The target is a bacterial thioredoxin, a small protein that reduces disulfide bonds. The site is a patch of loops and adjoining helices, formed by two separate stretches of its chain.

Target sequence: MGSSHVIEVNDLNFAQEVLQTDTPVLVDFSASWCAPCKRLAPIVDEIAAETAGEVKVVKLDVDASPEAAQRFGIRGLPTVVAFQKGEPVGRHVGLTNKKTLLALLGR

Starting nanobody sequence: QVQLQESGGGLVEAGGSLRLSCLGSGLASSLIYMGWFRQAPGKEREFVASINRITGIANYADSVKGRFTISRDNAKNTVYLQMSSLKPEDTAVYYCAGSLPSGNLVWGQGTQVTVSS

Structure prediction before any mutation:
């Protein structure tokens, strides 16, 4: 259940949407078989809606687009990684809450 | 073994339209994401558009939003790029690309689009 504020990204556009922007980005690395990923999704949706215009929130399916997951060492799902100016600045592995995810961006 | 073949490039006046096609063969029917990149002389190859062939969800580079539309016809194993309101800065070799399950990208040979003023 994605919101209109969460952008689907893939290996073709990951660099453009995540690495080549000055906007802070939260990347939700997930997969369709991952039950805790489904439980995290509404929290990620809330963050996307609350931070619209200030933070770009994107979702990537690691089975359909494995390159980014491999590049950033994603080993467990869900994993949320925060990026600023093309660099990872924080990450969290596993199910969590809105407070923990916002903290990855210093919020 | 995935092979991609572009067609539809050519010379067009500014403000005009072109439709590019990308025909997939081999295991191309298994690709979920396909898209288009372009490379102008002296510049790096840049992302233009991508589509999830299962859901139809598309993404676009900012420079082409509102002017270009990507679509697919899965029965023909083909992805299209409808280009409208073309500008001289759209002049480039356009490449079809697909994302393999391995994480590597597969590329077509490219088709030239030239927009004259």
């Amino acid at each position: 259940m994605g919101s209109s504020h969460v952008i689907e990204v893939n290996d073709l556009n990951f660099a453009q949407e995540v690495l080549q922007t000055d906007t802070p980005v939260l990347v939700d690395f997930s997969a369709s078989w991952c039950a805790p990923c489904k439980r995290l999704a509404p929290i990620v949706d809330e963050i996307a809606a609350e931070t619209a215009g200030e933070v770009k929130v994107v979702k990537l399916d690691v089975d359909a687009s494995p390159e980014a997951a491999q590049r950033f060492g994603i080993r467990g799902l869900p994993t949320v990684v925060a990026f600023q100016k093309g660099e990872p600045v924080g990450r969290h592995v596993g199910l969590t809450n809105k407070k923990t995810l916002l903290a990855l961006l210093g919020r | 073994q995935v092979q991609l073949q572009e067609s539809g490039g050519g010379l067009v006046e500014a403000g005009g339209s072109l439709r590019l096609s990308c025909l997939g063969s081999g295991l191309a029917s298994s690709l979920i994401y396909m898209g288009w990149f372009r490379q102008a002389p002296g510049k790096e190859r840049e992302f233009v558009a991508s589509i999830n062939r299962i859901t139809g969800i598309a993404n676009y580079a900012d420079s082409v939003k509102g002017r270009f539309t990507i679509s697919r016809d899965n029965a023909k194993n083909t992805v299209y790029l409808q280009m409208s309101s073309l500008k001289p800065e759209d002049t480039a070799v356009y490449y079809c690309a697909g994302s393999l399950p391995s994480g590597n990208l597969v590329w077509g040979q490219g088709t030239q689009v030239t927009v004259s003023s």

All structures and binding effects here come from computation, not measurement. Residues are numbered sequentially along each chain, not by an antibody scheme. Every mutation is in the nanobody, and each mutant is made from and compared with the baseline, the best design so far.

With Pro101Ser, is binding to the target tightened or loosened?

Result: Seemingly neither, in the prediction, so the baseline stays. Proline and serine at this CDR3 position both only graze target Pro66, which suggests that the ring contributes little.

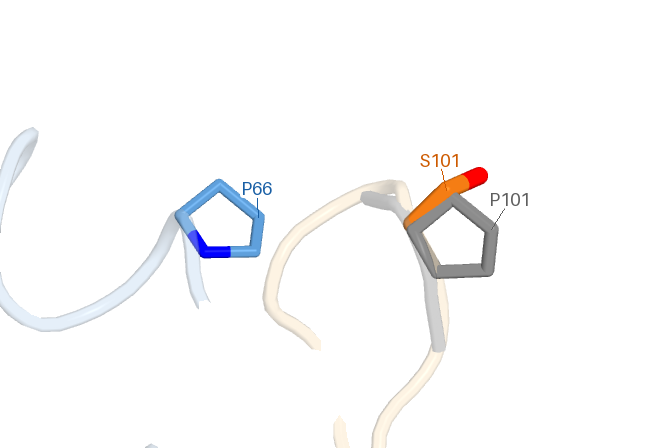
Pro101Ser is shown near target Pro66, with the old side chain gray, the new one orange and the target blue. The close-ups each come from a single predicted structure, whose polar contacts are dashed; the text counts only contacts that most of the models share.

Could Leu105Lys weaken the interaction with the target?

Result: Unlikely; it is predicted to strengthen it, and the mutant becomes the baseline. Leucine at this CDR3 position rests against target Leu12. Lysine keeps that contact and adds a salt bridge to target Glu67. Its hydrocarbon stem and positive tip appear to suit a spot where a hydrophobic residue lies near an acidic one.

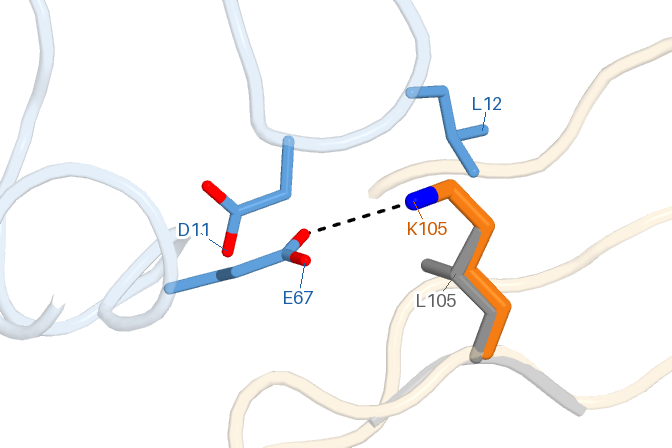
Leu105Lys is shown with target Asp11, Leu12 and Glu67.

Which tag fits the Tyr33Trp and Lys105Tyr mutant: better, worse or tie?

Result: Worse by far, as computed. In the baseline, Tyr33 of CDR1 hydrogen-bonds to target Glu8 and lies against target Glu8, Asn10 and Ala64. The mutant cannot be placed reliably on the target, so its contacts are unknown. Tryptophan may be too bulky, and tyrosine at 105 lacks the charge for a salt bridge, but the two effects cannot be separated.

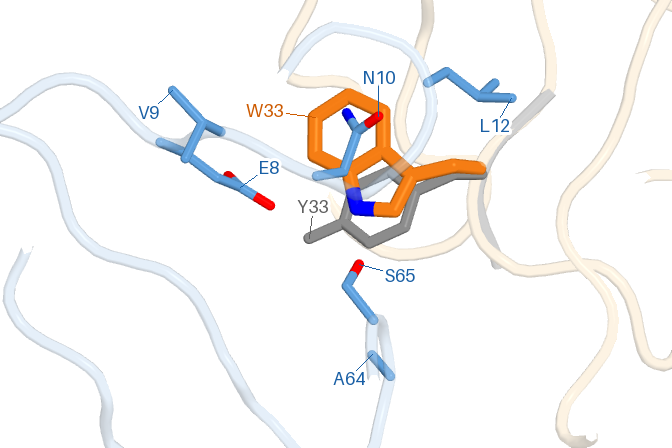
Tyr33Trp is laid onto the baseline's pose, near target Glu8, Asn10 and Ala64.

Which word describes binding with Tyr33Phe and Lys105Met: stronger or weaker?

Result: Much weaker, according to the prediction, with no dependable binding arrangement. These mutations roughly preserve size but remove the hydroxyl that bonds to target Glu8 and the charge that pairs with target Glu67. Shape alone seems insufficient at one or both positions.

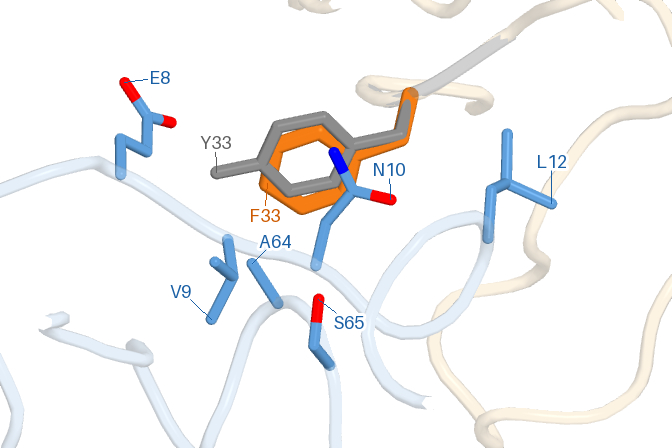
Tyr33Phe is overlaid on the baseline's pose, beside target Glu8, Asn10 and Ala64.

Does Ser50Asn tighten or loosen binding?

Result: It loosens it greatly, by the look of the model. Ser50 in CDR2 hydrogen-bonds to target Asn10 and touches target Leu12, whereas the mutant finds no convincing placement. Asparagine can also form hydrogen bonds, so its extra size or different geometry is the likely problem.

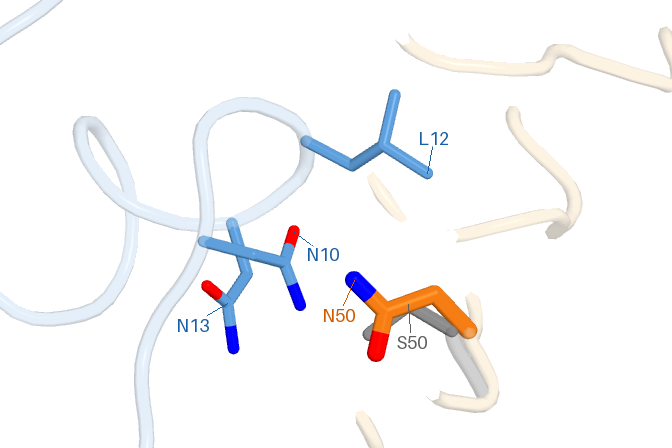
Ser50Asn is superimposed on the baseline's pose, with target Asn10, Leu12 and Asn13.

Could Leu100Met with Ser102Tyr weaken the interaction?

Result: Yes, the pair is expected to weaken it. In CDR3, methionine brushes target Pro66 just as leucine does, while tyrosine loses serine's faint contacts with target Pro66 and Gln70. Such small differences do not really explain the decline.

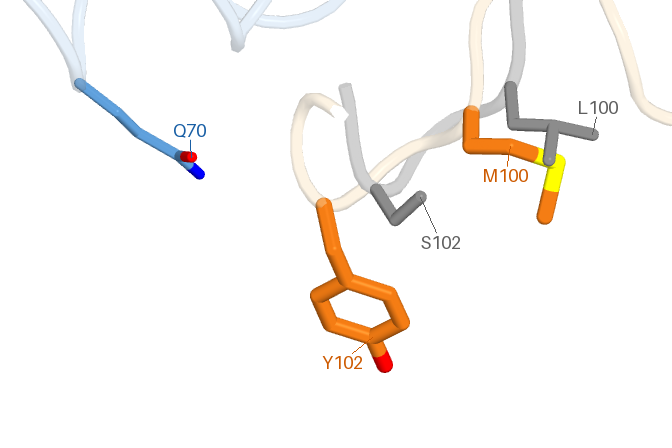
Ser102Tyr and Leu100Met appear with target Gln70.

Is the Ile57Leu and Asn104Gly mutant better, worse or a tie?

Result: Better, as predicted, and both mutations enter the baseline. In CDR2, leucine settles against target Glu8, which isoleucine hardly reaches. In CDR3, glycine lightly touches target Glu67, where asparagine has no lasting contact. Closer packing, a more accommodating backbone or both could be responsible.

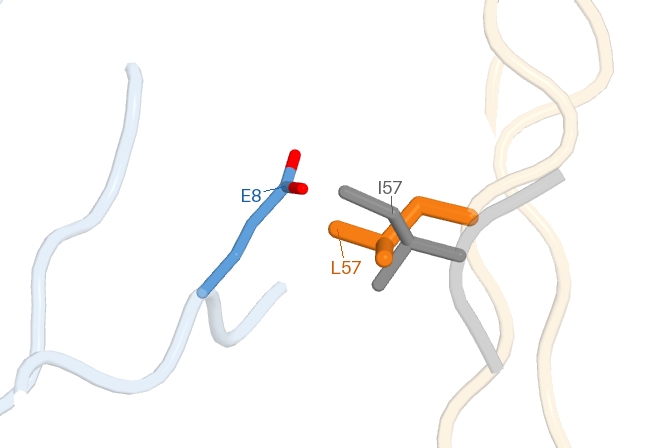
Ile57Leu is shown beside target Glu8.

With Tyr33Phe and Leu57Phe, is binding stronger or weaker?

Result: Weaker, in the computed comparison. Phe33 still lies against target Asn10 and Ala64 but cannot make tyrosine's hydrogen bond to target Glu8. Phe57 meets that glutamate much as leucine does. The missing hydroxyl is the more visible explanation, though neither mutation is tested alone.

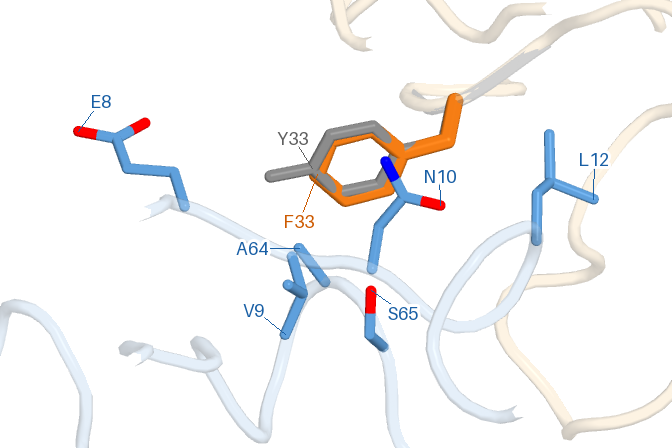
Tyr33Phe appears with target Glu8, Asn10 and Ala64.

With Leu57Tyr and Pro101Ser, is binding tightened or loosened?

Result: Tightened, going by the prediction, and this mutant becomes the baseline. Tyr57 keeps the packing against target Glu8 and adds a hydrogen bond to its backbone. Ser101 only skims target Asp63, Ala64 and Pro66. Elsewhere in the nanobody, Tyr33 regains packing against target Glu8, Asn52 regains a hydrogen bond to it, and Asn59 gains one to target Asn13. Since Pro101Ser alone is neutral in the starting design, tyrosine, with both a ring and a hydroxyl, is the likelier source of the gain.

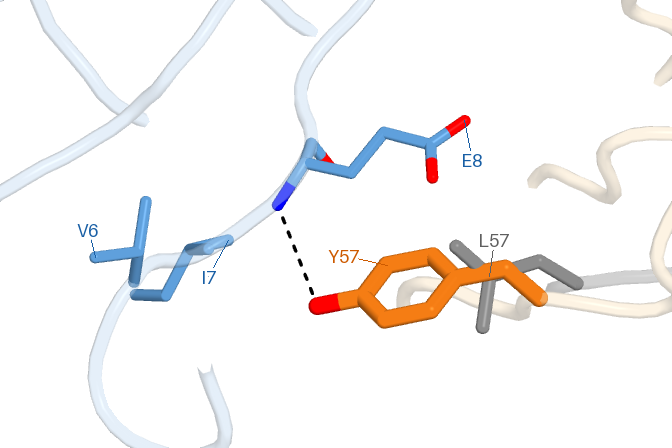
Leu57Tyr is shown alongside target Val6, Ile7 and Glu8.

Could Tyr33Thr with Leu100Gly weaken the interaction?

Result: Yes, the model suggests it does. Threonine contacts target Asn10 and Leu12 but seems too short to replace tyrosine at target Glu8 and Ala64. Gly100 loses a faint contact with that alanine. Nanobody Asn52 no longer bonds to target Glu8, Asn59 trades its bond to target Asn13 for one to Asn10, and nanobody Ser99 leaves target Leu12. The disturbance thus spreads beyond the mutated pair.

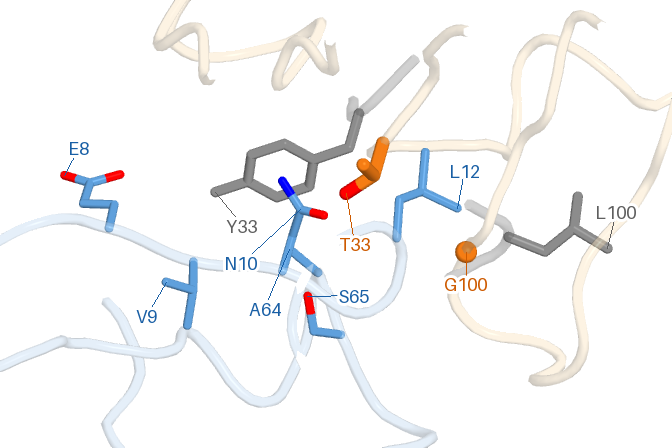
Tyr33Thr and Leu100Gly appear with target Glu8, Asn10, Leu12 and Ala64.

Which tag fits Ser30Arg: better, worse or tie?

Result: A predicted tie, leaving the baseline unchanged. Neither residue at this CDR1 position keeps in contact with the target, so the added charge apparently finds no partner.

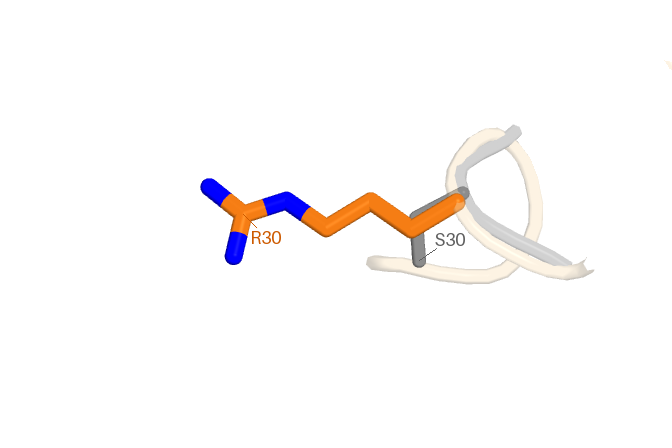
Ser30Arg is shown with no target residue close enough to draw.

Which word describes binding with Ser99Tyr and Gly104Asp: stronger or weaker?

Result: Far weaker, as modelled. Ser99 in CDR3 sits against target Leu12, and tyrosine extends to target Asp11 and Glu67 as well. However, that glutamate loses both its hydrogen bond from the Gly104 backbone and its salt bridge with nanobody Lys105, and Asp104 makes no stable contact. The bond from Asn59 to target Asn13 also goes. The ring may crowd the interface, and aspartate may repel the glutamate.

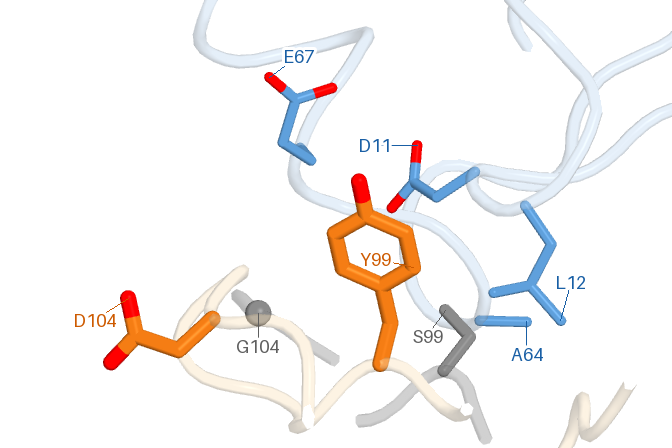
Ser99Tyr and Gly104Asp are shown with target Asp11, Leu12, Ala64 and Glu67.

Do Tyr57Gln and Gly104Ser together tighten or loosen binding?

Result: They loosen it sharply, judging by the prediction. Glutamine only grazes target Glu8, giving up tyrosine's packing and hydrogen bond. Serine loses glycine's backbone bond to target Glu67, perhaps because the loop needs a shape that glycine adopts more easily. Nanobody Asn59 again loses its bond to target Asn13. Either mutation could account for much of the drop.

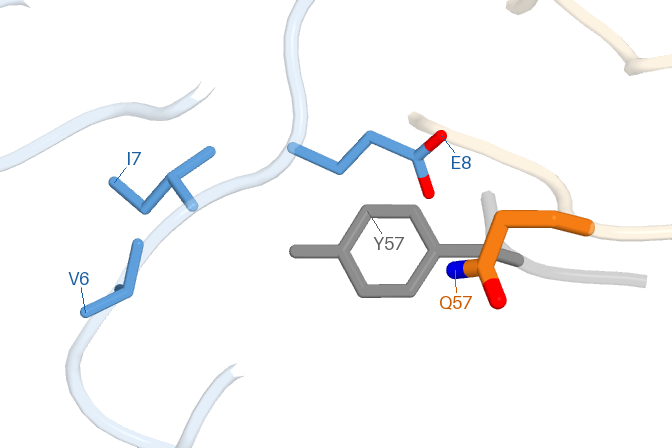
Tyr57Gln appears beside target Val6, Ile7 and Glu8.

Could Ser99Met weaken the interaction?

Result: Yes, and the predicted loss is large. Methionine keeps serine's contact with target Leu12 and adds target Asp11 and Glu67, so lost contacts are not the explanation. A longer, nonpolar chain may crowd these acidic residues or shield them from water. Touching more of the target is not necessarily an advantage.

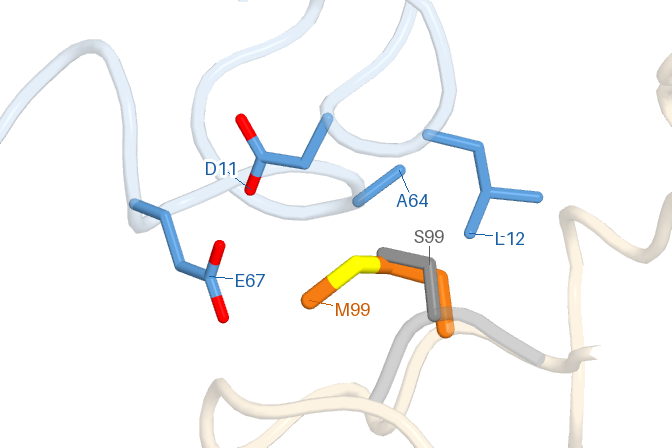
Ser99Met is shown among target Asp11, Leu12, Ala64 and Glu67.

Is the Tyr33Asn and Ser99Arg mutant better, worse or a tie?

Result: Much worse in the computation, which yields no trustworthy complex. Asparagine lacks the ring and reach with which Tyr33 spans target Glu8, Asn10 and Ala64. Arginine might seem suited to the acidic residues near position 99, but it is probably too large there. The share of each mutation is unknown.

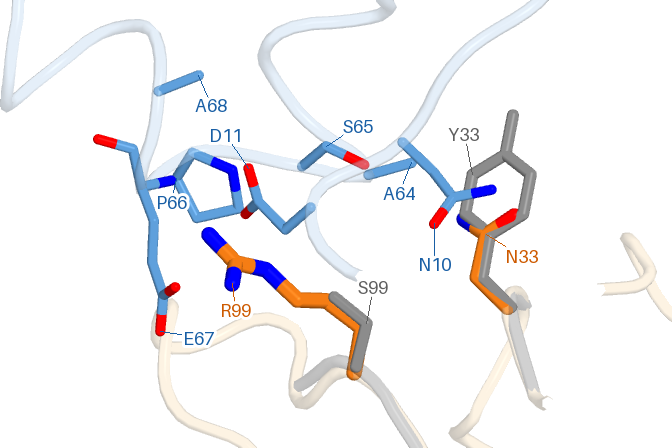
Tyr33Asn and Ser99Arg are laid onto the baseline's pose, near target Asn10, Asp11, Ala64 and Glu67.

With Ile32Pro and Ser99Gln, is binding stronger or weaker?

Result: It is expected to be far weaker. Proline in CDR1 sits more firmly against target Ala64 than isoleucine does, and glutamine reaches target Asp11 as well as Leu12. The added contacts do not explain the loss. Crowding at 99 would fit, even with a polar side chain, although proline could also distort CDR1.

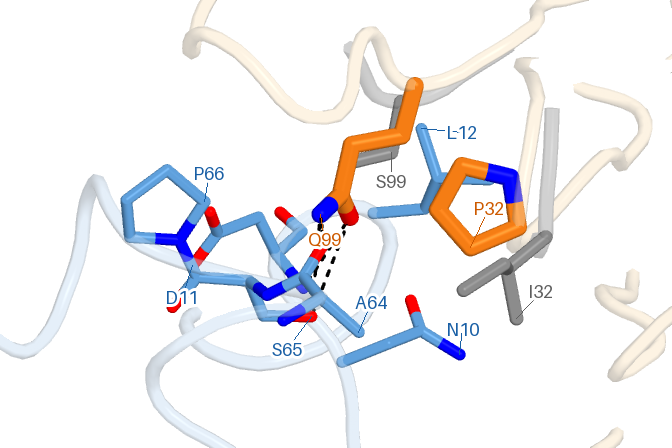
Ser99Gln and Ile32Pro appear with target Asn10, Asp11, Leu12 and Ala64.

With Tyr57Leu and Ser99Arg, is binding tightened or loosened?

Result: Greatly loosened, by the look of the prediction, and the nanobody's placement becomes uncertain. Leucine has no hydroxyl to bond to the backbone of target Glu8, but an earlier baseline accommodates it. That points toward the bulky arginine without isolating its effect.

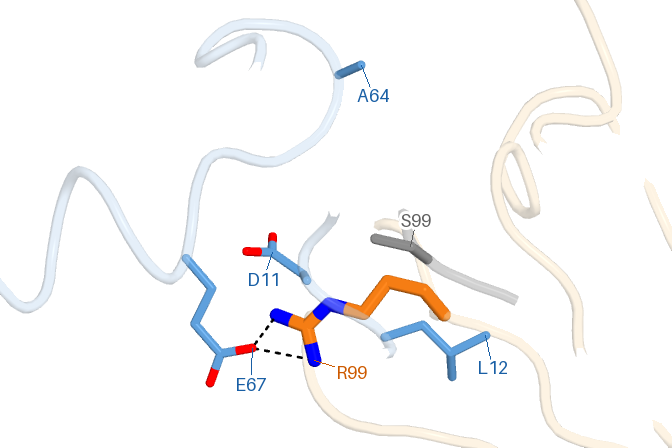
Ser99Arg is shown with target Asp11, Leu12, Ala64 and Glu67.

Which design comes out best overall?

It is the baseline carrying Ile57Tyr, Pro101Ser, Asn104Gly and Leu105Lys. It is predicted to bind far better than the starting nanobody, and its interface is modelled with confidence.

Final sequence: QVQLQESGGGLVEAGGSLRLSCLGSGLASSLIYMGWFRQAPGKEREFVASINRITGYANYADSVKGRFTISRDNAKNTVYLQMSSLKPEDTAVYYCAGSLSSGGKVWGQGTQVTVSS

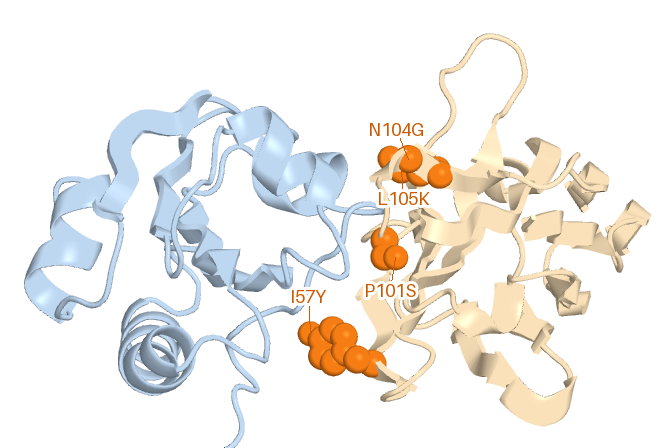
The final complex has the target in pale blue and the nanobody in pale orange, with side chains that differ from the start as orange spheres.

What does this target want from a binder?

The predictions favor nonpolar cover for target Leu12, surrounded by well-placed polar partners. The nanobody's framework residues Phe37 and Phe47 cover that leucine, helped by Ser50, Ser99 and Lys105. Target Glu8 takes hydrogen bonds from nanobody Tyr33 and Asn52, and through its backbone from Tyr57 and Asn59, so a ring bearing a hydroxyl is favored at both 33 and 57. Nanobody Ser50 and Asn59 bond to target Asn10 and Asn13, respectively. Target Glu67 is best served by a long, positive side chain at 105 and a glycine backbone at 104.

The predictions most directly disfavor enlarging nanobody Ser50 or Ser99. Replacing Tyr33, Tyr57, Gly104 or Lys105 also looks costly, though that evidence comes from paired mutations. Positions 30 and 101, at or beyond the edge of the interface, seem indifferent to the changes tried.